Design review of a nanobody against a bacterial peptidoglycan-associated protein

The target was a bacterial peptidoglycan-associated protein, possibly a single domain of it, with this sequence: MKQEEGMKPAQPGAPVETAATSTEAGGSFVVNLDRIYFDFDKFDITAPSRETLAKDAGIIKANPGVKVVIEGHCDERGTSEYNLALGERRASAAKKYLVSLGVDESRLYTISYGEEKPADAGHNEAAWAKNRRVQYSQE

The site lay across several strands and their neighbouring loops and helices. The starting binder was this nanobody: EVKLVESGGGLVQPGGSLRLSCAASGSIPRLYAMGWYRQTPGKQRDLVADIRRSGQTDYGDSVKGRFTISRDNTKNTVYLQMNSLKPEDTAVYYCYGMVHPSDRYWGQGTQVTVSS

Structure prediction before any mutation:
């Protein structure tokens, strides 16, 4: 990359030199969609998230045949059952918005991790803000 | 119903390695994700590693670079290779699986103890 990503992510979980989005032609695919974030205890799509989802919709439409799983996530506050439901609502809100932008509903699946897969395991607002999110995987 | 069975836990010295396995058995639906969480007494479960059907992986920060998750689609089995083990890796390790839309399955857990 350019990957440059960037990112700094934190995570080169697997050997990173492969993903930097070394997209190969011919039916193989990698969708790199940006996360969106939520306020505490809410699932409304915020104005910055609408802009991110508009970009994501374009990427999805440009890659026919790819099906996307929309993962809903929460910070640790609340019960596991409550956060499973909240994560589902977040994923569903993102799905509905993508559909309103012309993405075919049959290409989008939702799942909720609730609080169980934090992006940042810290116990403070900076960590929690990173955890209140939607992120993506390929079906 | 999906049943998850872990194996491979045990006692190991610091710096050592273990490989955990988790096999899904019974009537197998399409699992979206499989992975591992761990728990020490009195604390909540922490993510160790997660692998989606697509092959996409995530790791907990404390295990990156030391642990590797992999998945055998033909055996419906997930593996966790744990290298450079430290005493703080001591925990009960739980396999989990997820099915659309939100069903979750947990194994019974396997103890890993890292002690000199």
């Amino acid at each position: 990359m350019k990957q440059e990503e960037g990112m700094k992510p934190a995570q080169p979980g697997a050997p990173v030199e492969t993903a930097a989005t070394s997209t190969e032609a011919g039916g193989s695919f990698v969708v790199n969609l940006d996360r969106i974030y939520f306020d505490f205890d809410k699932f409304d799509i915020t104005a910055p998230s609408r802009e991110t989802l508009a970009k994501d919709a374009g990427i999805i439409k440009a890659n026919p045949g790819v099906k996307v799983v929309i993962e809903g996530h929460c910070d640790e506050r609340g019960t596991s059952e409550y956060n499973l439901a909240l994560g589902e609502r977040r994923a569903s809100a993102a799905k509905k918005y993508l559909v309103s932008l012309g993405v075919d509903e049959s290409r989008l699946y939702t799942i909720s991790y609730g609080e169980e897969k934090p992006a940042d395991a810290g116990h403070n607002e900076a960590a929690w803000a990173k955890n209140r999110r939607v992120q993506y995987s390929q079906e | 119903e999906v049943k998850l069975v872990e194996s491979g836990g045990g006692l190991v010295q610091p710096g050592g390695s273990l490989r955990l396995s988790c096999a899904a058995s019974g009537s197998i639906p399409r699992l979206y994700a499989m992975g591992w969480y761990r728990q020490t007494p009195g604390k909540q479960r922490d993510l160790v590693a997660d692998i989606r059907r697509s092959g996409q992986t995530d790791y907990g920060d404390s295990v990156k670079g030391r642990f590797t998750i992999s998945r055998d689609n033909t055996k419906n089995t997930v593996y966790l290779q744990m290298n450079s083990l430290k005493p703080e890796d001591t925990a009960v390790y739980y396999c989990y699986g997820m099915v659309h839309p939100s069903d979750r399955y947990w194994g019974q857990g396997t103890q890993v103890t890292v002690s000199s």

Numbering is sequential along each chain and follows no antibody scheme. Every structure here, like every gain or loss in binding, was computed rather than measured.

On the target, V69, I111 and Y113 formed a hydrophobic patch bordered by the charged E71, E116, K117 and E139. The binder covered the patch with Y32 in CDR1 and M98 and H100 in CDR3. Around it, binder R30, R52 and R104 paired with target E139, E71 and E116 respectively, while binder D50 and D58 paired with target K117. Each step was made on the best design so far, the incumbent.

Step 1 was Y96K+R104P. Binder Y96, at the base of CDR3, only grazed target Y113, while R104 formed a salt bridge with target E116. The bottom line was much poorer predicted binding, and no reliable pose emerged. Proline removes the charge and constrains the backbone, making it a plausible cause, though neither substitution was tested alone.

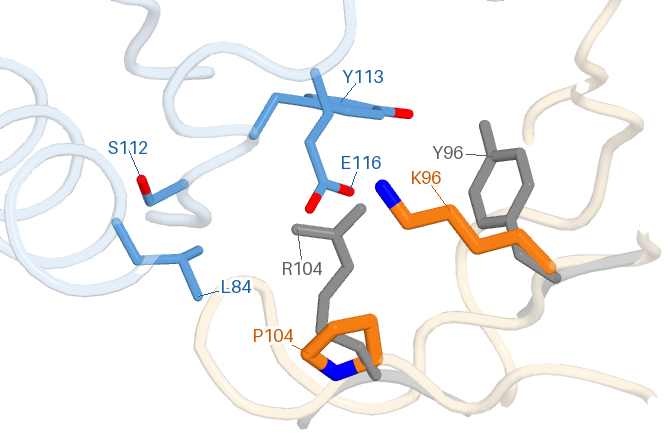
Y96K+R104P is overlaid on the earlier pose, with old side chains gray, new ones orange and target L84, S112, Y113 and E116 blue. In every panel, a dashed line is a polar contact in that particular model; the discussion ignores those that don't recur across predictions.

Step 2, Q56A+R104V, replaced the same arginine along with a CDR2 glutamine that hydrogen-bonded to target S137 and the Y136 backbone. With this pair, engagement was predicted to be severely impaired. The binder could not be placed with confidence, perhaps because alanine and valine cannot supply the polar contacts of the side chains they replaced.

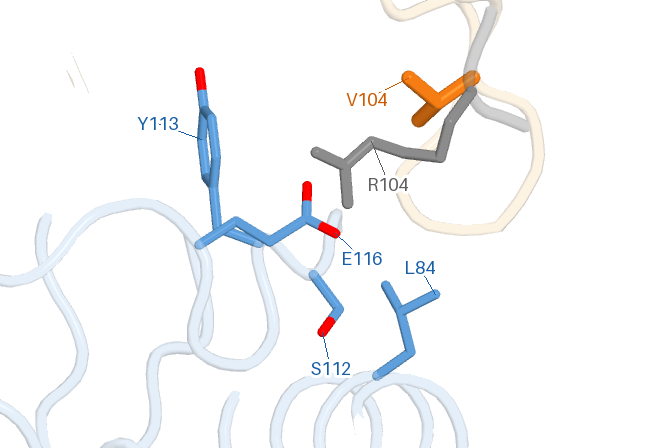
R104V is overlaid on the earlier pose beside target L84, S112, Y113 and E116.

Step 3 was Y32R+S54Q. Binder Y32 lay across the hydrophobic patch and hydrogen-bonded to target E71, and S54 in CDR2 hydrogen-bonded to target S137. Relative to the incumbent, the pair was likely very detrimental to binding. No dependable complex resulted. Burying a charge against target V69 and I111 could have been costly, but the glutamine's share was unknown.

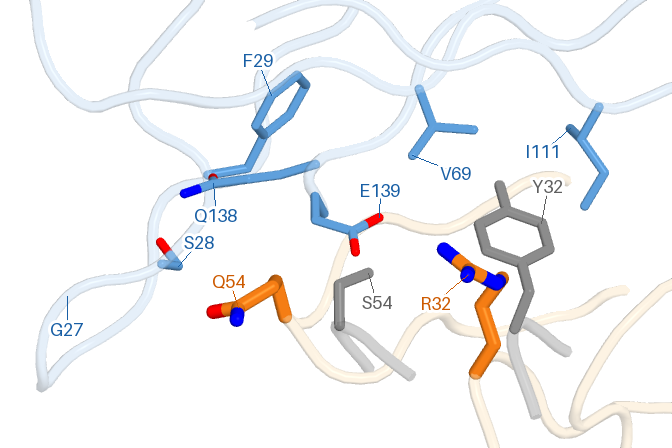
Y32R+S54Q is shown with target F29, V69, I111, Q138 and E139.

Step 4 was R52Q+P101M. Binder R52 in CDR2 paired with target E71, and P101 in CDR3 brushed target E88 and T110 to S112. Swapped into the incumbent, these substitutions sharply impaired predicted binding and left the pose uncertain. Losing the salt bridge, loosening a loop that proline had stiffened, or both may have been responsible.

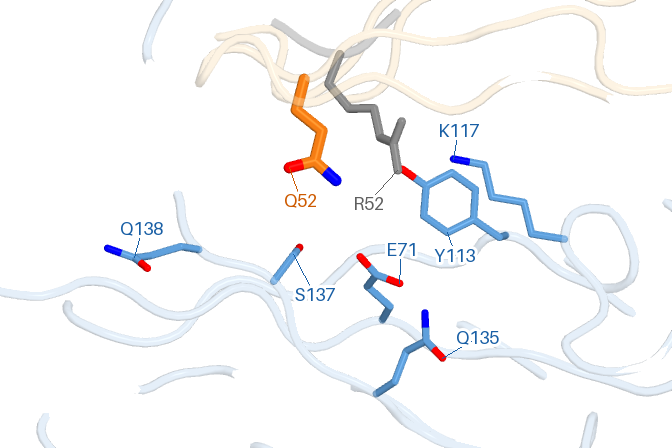
R52Q is shown with target E71, Y113, K117 and S137.

Step 5, M98A+H100R, altered CDR3, where M98 rested on target I111 and Y113, and H100 touched target V69 and hydrogen-bonded to E139. The pair probably left the binder holding far less tightly, and it gave no trustworthy pose. Alanine would cover less of the patch, and arginine might not fit where the compact histidine ring had.

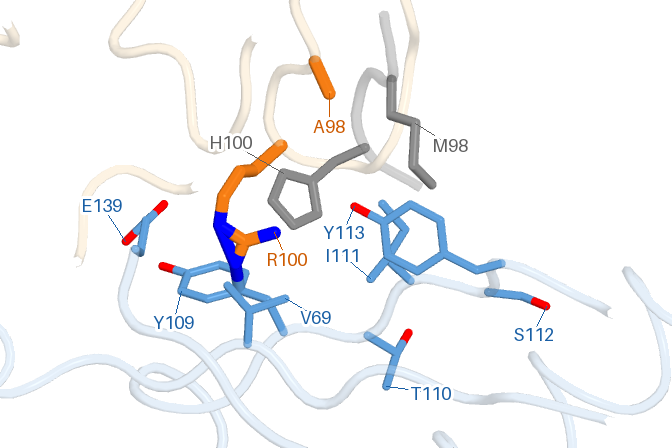
M98A+H100R is shown with target V69, I111, Y113 and E139.

Step 6 was Y32I+S54R, replacing the binder tyrosine that spanned the patch and bonded to target E71, and the serine that bonded to target S137. This form was predicted to perform better than the incumbent and took its place. Binder I32 packed against target V69, Y109 and I111, and R54 lay along target Q138 and E139. Binder H100 gained a hydrogen bond to target T110, while Q56 lost its bond to the target Y136 backbone. A smaller aliphatic residue may have let the loops settle differently, and arginine may have suited the acidic edge, but the gain belonged to the pair.

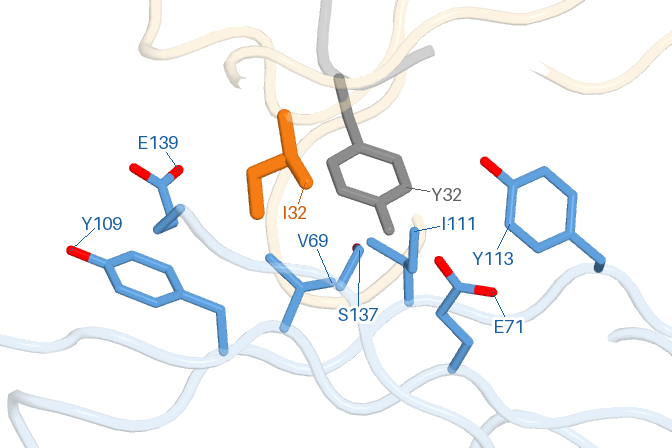
Y32I is shown with target V69, E71, Y109, I111 and Y113.

Step 7, R54H, replaced the new arginine lying along target Q138 and E139. The predicted result was much poorer binding, with no convincing pose. Histidine is shorter and mostly neutral, so reach or positive charge probably mattered here, at least alongside binder I32.

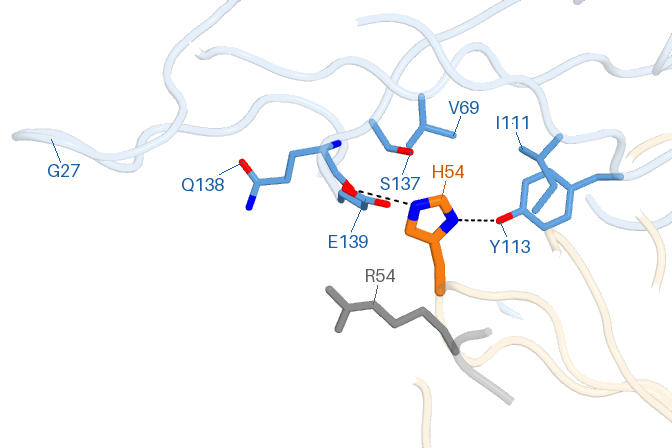
R54H is shown with target S137, Q138 and E139.

Step 8 was D50W+H100L. Binder D50 in CDR2 hydrogen-bonded to target Y113 and paired with K117, while H100 now rested on target Y109 and bonded to the side chain and backbone of T110. Taking on both was expected to weaken engagement greatly. No clear docking arrangement was found. Neither replacement could reproduce those polar contacts, and tryptophan may also have crowded the interface.

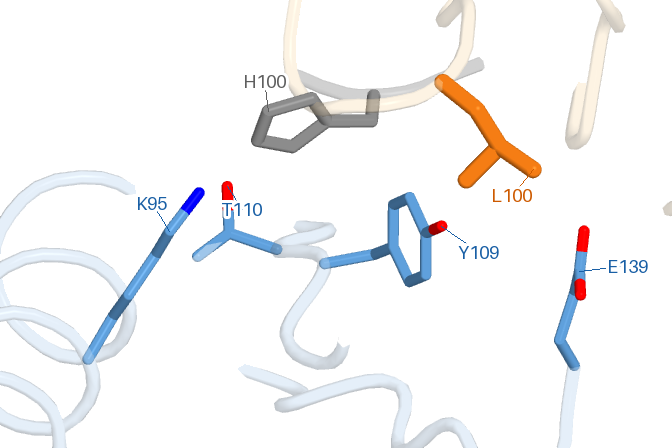
H100L is shown with target K95, Y109, T110 and E139.

Step 9 made H100R alone, at the binder's contact with target Y109 and T110. It was likely very harmful to binding compared with the incumbent, and the pose was unresolved. Arginine can donate hydrogen bonds too, which suggested that histidine's size and geometry mattered. Nearby target K95 might also have disfavored a positive charge.

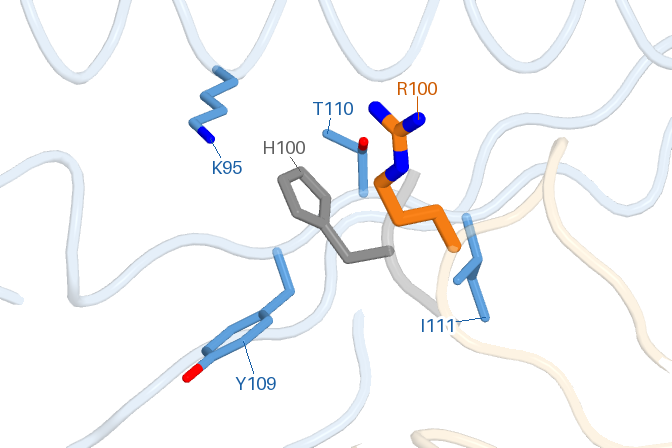
H100R is overlaid on the earlier pose beside target K95, Y109, T110 and I111.

Step 10, Y96R, changed the binder tyrosine that grazed target Y113. Introduced into the incumbent, it boosted predicted binding and was carried forward. R96 still only grazed Y113, but binder R30 gained packing against target Y109, and R52 gained a hydrogen bond to target S137. The new residue's own contacts did not explain the improvement. An indirect adjustment of the loops, or longer-range attraction to target E116, was possible.

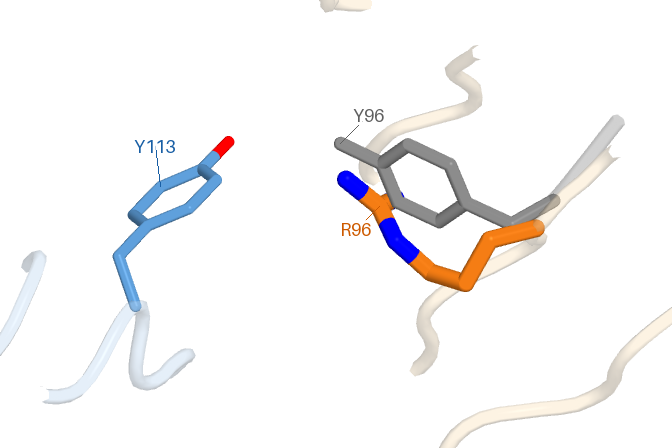
Y96R is shown with target Y113.

Step 11 was V99M+S102R, both in CDR3. Binder V99 lightly touched target T110 and I111, while S102 packed against I111 and hydrogen-bonded to target E88 and the S112 backbone. The binder probably held less tightly as a result. R102 touched E88 without forming a salt bridge and lost both hydrogen bonds, M99 remained marginal, and binder M98 lost its packing on I111. A new salt bridge from binder R96 to target E116 apparently did not compensate. Serine may simply have fitted this space better.

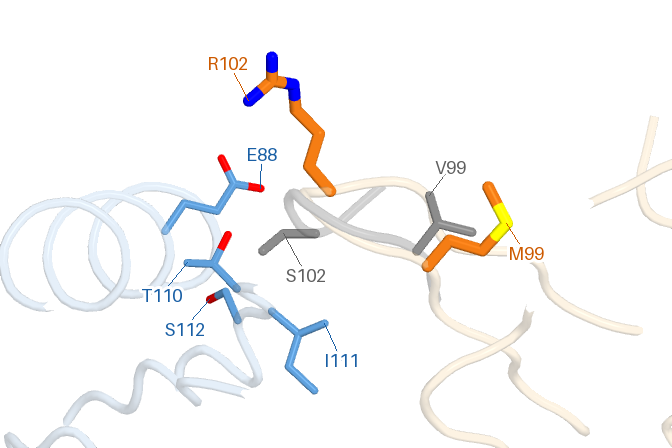
V99M+S102R is shown with target E88, T110, I111 and S112.

Step 12, R30L, replaced a CDR1 arginine that lay against target Y109 and formed a salt bridge with E139. This form performed far worse than the incumbent in the predictions. Leucine still touched both residues, but the salt bridge vanished, the pose shifted and binder R52 lost its bond to target S137. Packing alone seemed insufficient at this position.

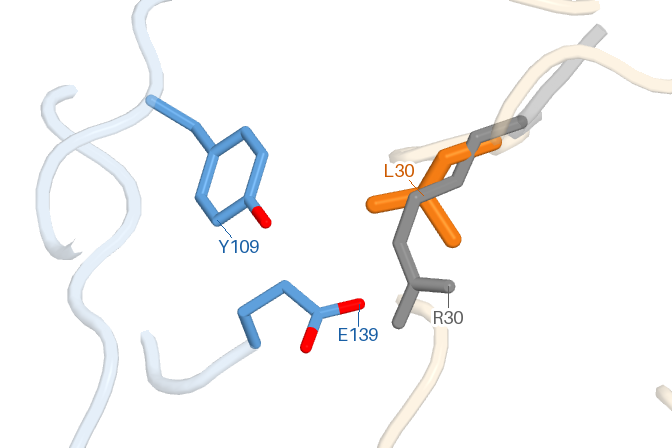
R30L is shown with target Y109 and E139.

Step 13 was A33E+H100F. Binder A33 in CDR1 scarcely reached target Y113, and H100 bonded to target T110. On balance, predicted binding was much poorer. E33 gained a hydrogen bond to Y113 and F100 packed against target Y109 and I111, but the binder moved, losing the T110 bonds and the bridge from its R30 to target E139. The new contacts were apparently worth less than those they displaced.

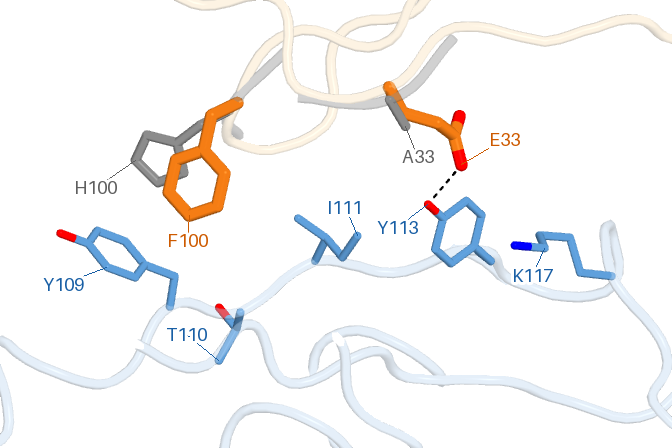
A33E+H100F is shown with target Y109, T110, I111 and Y113, with the earlier binder overlaid on the new pose.

Step 14, R30S+I32Y, replaced the arginine paired with target E139 and the isoleucine nestled among target V69, Y109, I111 and E139. With these changes, engagement was likely to be badly impaired. S30 made no lasting contact. Y32 hydrogen-bonded to target E71 and S137, but the pose shifted and binder H100 moved from target T110 toward V69, its partner in the starting design. Both the lost charge and the restored ring may have contributed.

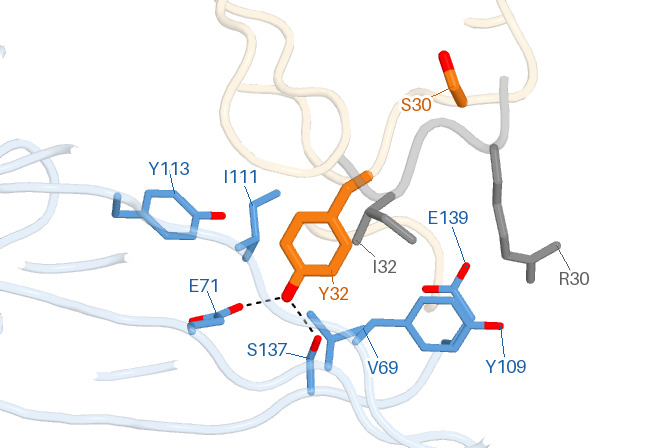
R30S+I32Y is shown with target V69, E71, Y109, S137 and E139.

Step 15 was R53H+M98L. Binder R53 in CDR2 formed another salt bridge with target E139, and M98 spanned target I111 and Y113. Relative to the incumbent, the pair was likely detrimental to binding. H53 hydrogen-bonded to E139 in place of the bridge, L98 kept only Y113, and binder S102 lost its bond to target E88. Weaker charge pairing and leucine's shorter reach were both plausible causes.

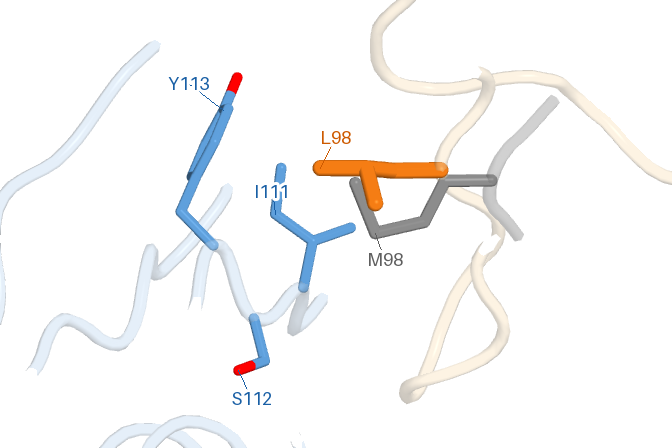
M98L is shown with target I111, S112 and Y113.

Step 16, I32F, changed only the binder residue seated among target V69, Y109, I111 and E139. Placed in the incumbent, it greatly reduced predicted binding. F32 kept V69 and I111 but lost the other two, the pose moved, and binder H100 again gave up a bond to target T110 and met V69. The resemblance to step 14 suggested that an aromatic ring at position 32 pushed the binder into a less favorable seating.

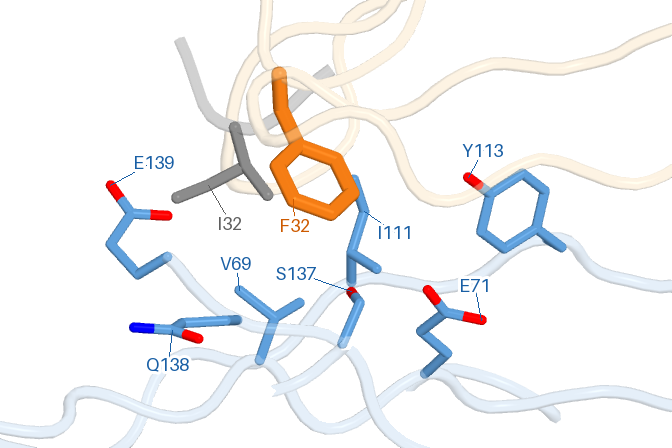
I32F is shown with target V69, E71, I111, Y113 and E139.

Step 17, R52L, replaced the binder arginine that paired with target E71 and hydrogen-bonded to S137. It probably left the binder attached far less tightly. Leucine only skimmed target Y113 and S137 in a shifted pose, suggesting that this position needed a long, charged side chain. Binder R96 gained a bridge to target E116, as it had in every variant from step 11 onward, again without a net benefit.

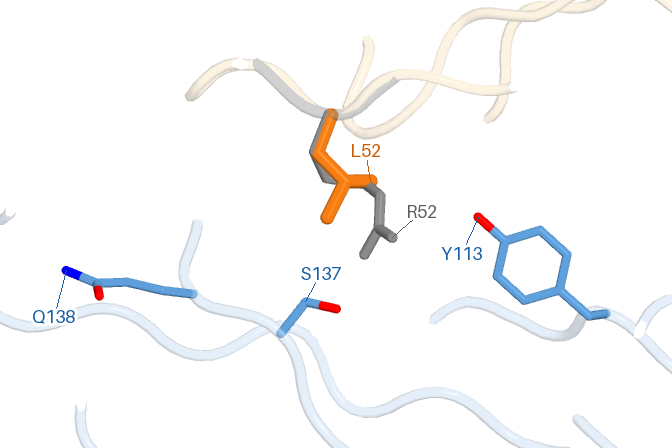
R52L is shown with target Y113, S137 and Q138, with the earlier binder overlaid on the new pose.

Step 18, Q56G, changed a CDR2 glutamine that by then only brushed target S137 and Q138. This form was predicted to perform far worse than the incumbent, and no reliable pose was obtained. Such light contacts did not explain so large a loss, although glycine may have made the loop too flexible.

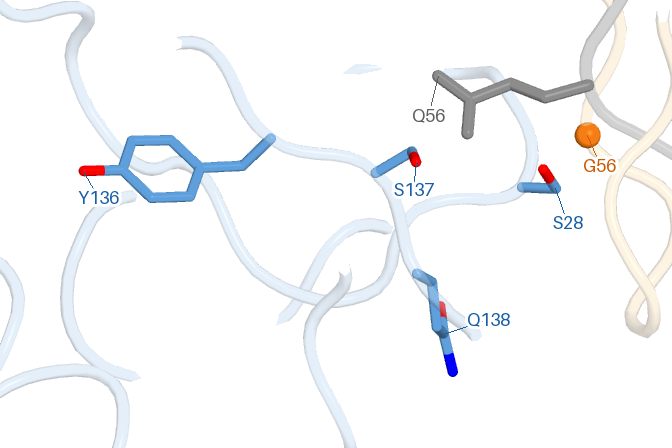
Q56G is shown with target S28, Y136, S137 and Q138.

The best design overall was Y32I+S54R+Y96R, from steps 6 and 10. It had a confidently modelled interface and was predicted to bind far better than the start. Its sequence was: EVKLVESGGGLVQPGGSLRLSCAASGSIPRLIAMGWYRQTPGKQRDLVADIRRRGQTDYGDSVKGRFTISRDNTKNTVYLQMNSLKPEDTAVYYCRGMVHPSDRYWGQGTQVTVSS

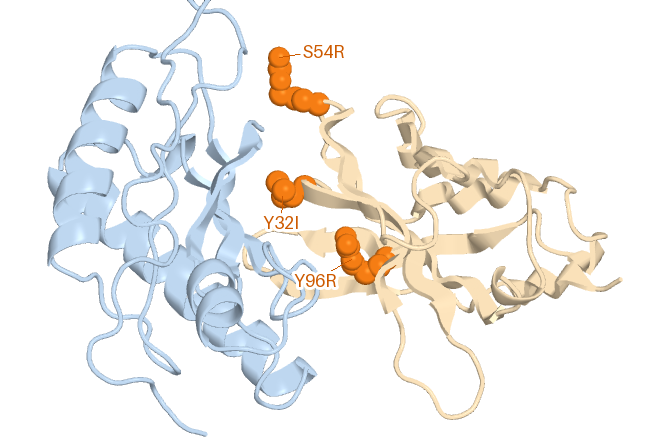
The final complex is shown with the target pale blue, the binder pale orange and the side chains of Y32I+S54R+Y96R as orange spheres.

The predictions favored a closely fitted hydrophobic centre, with a compact aliphatic residue at binder position 32 against target V69, Y109 and I111, and methionine at 98 across target I111 and Y113. Beside it, they favored compact hydrogen-bonding residues, binder H100 for target T110 and S102 for target E88 and the S112 backbone. At the rim they favored complementary charge: binder R30, R53 and R54 near target E139, R52 at E71, R104 at E116, and D50 and D58 at K117, with arginine also preferred at 96. Single substitutions supported the choices at 30, 32, 52, 54, 56, 96 and 100, while the rest depended on contacts and paired changes. The predictions argued against an aromatic ring at 32, leucine in place of the salt-bridging arginines at 30 and 52, replacing H100, and trading Q56 for glycine. New contacts did not pay when they came at the cost of these established ones.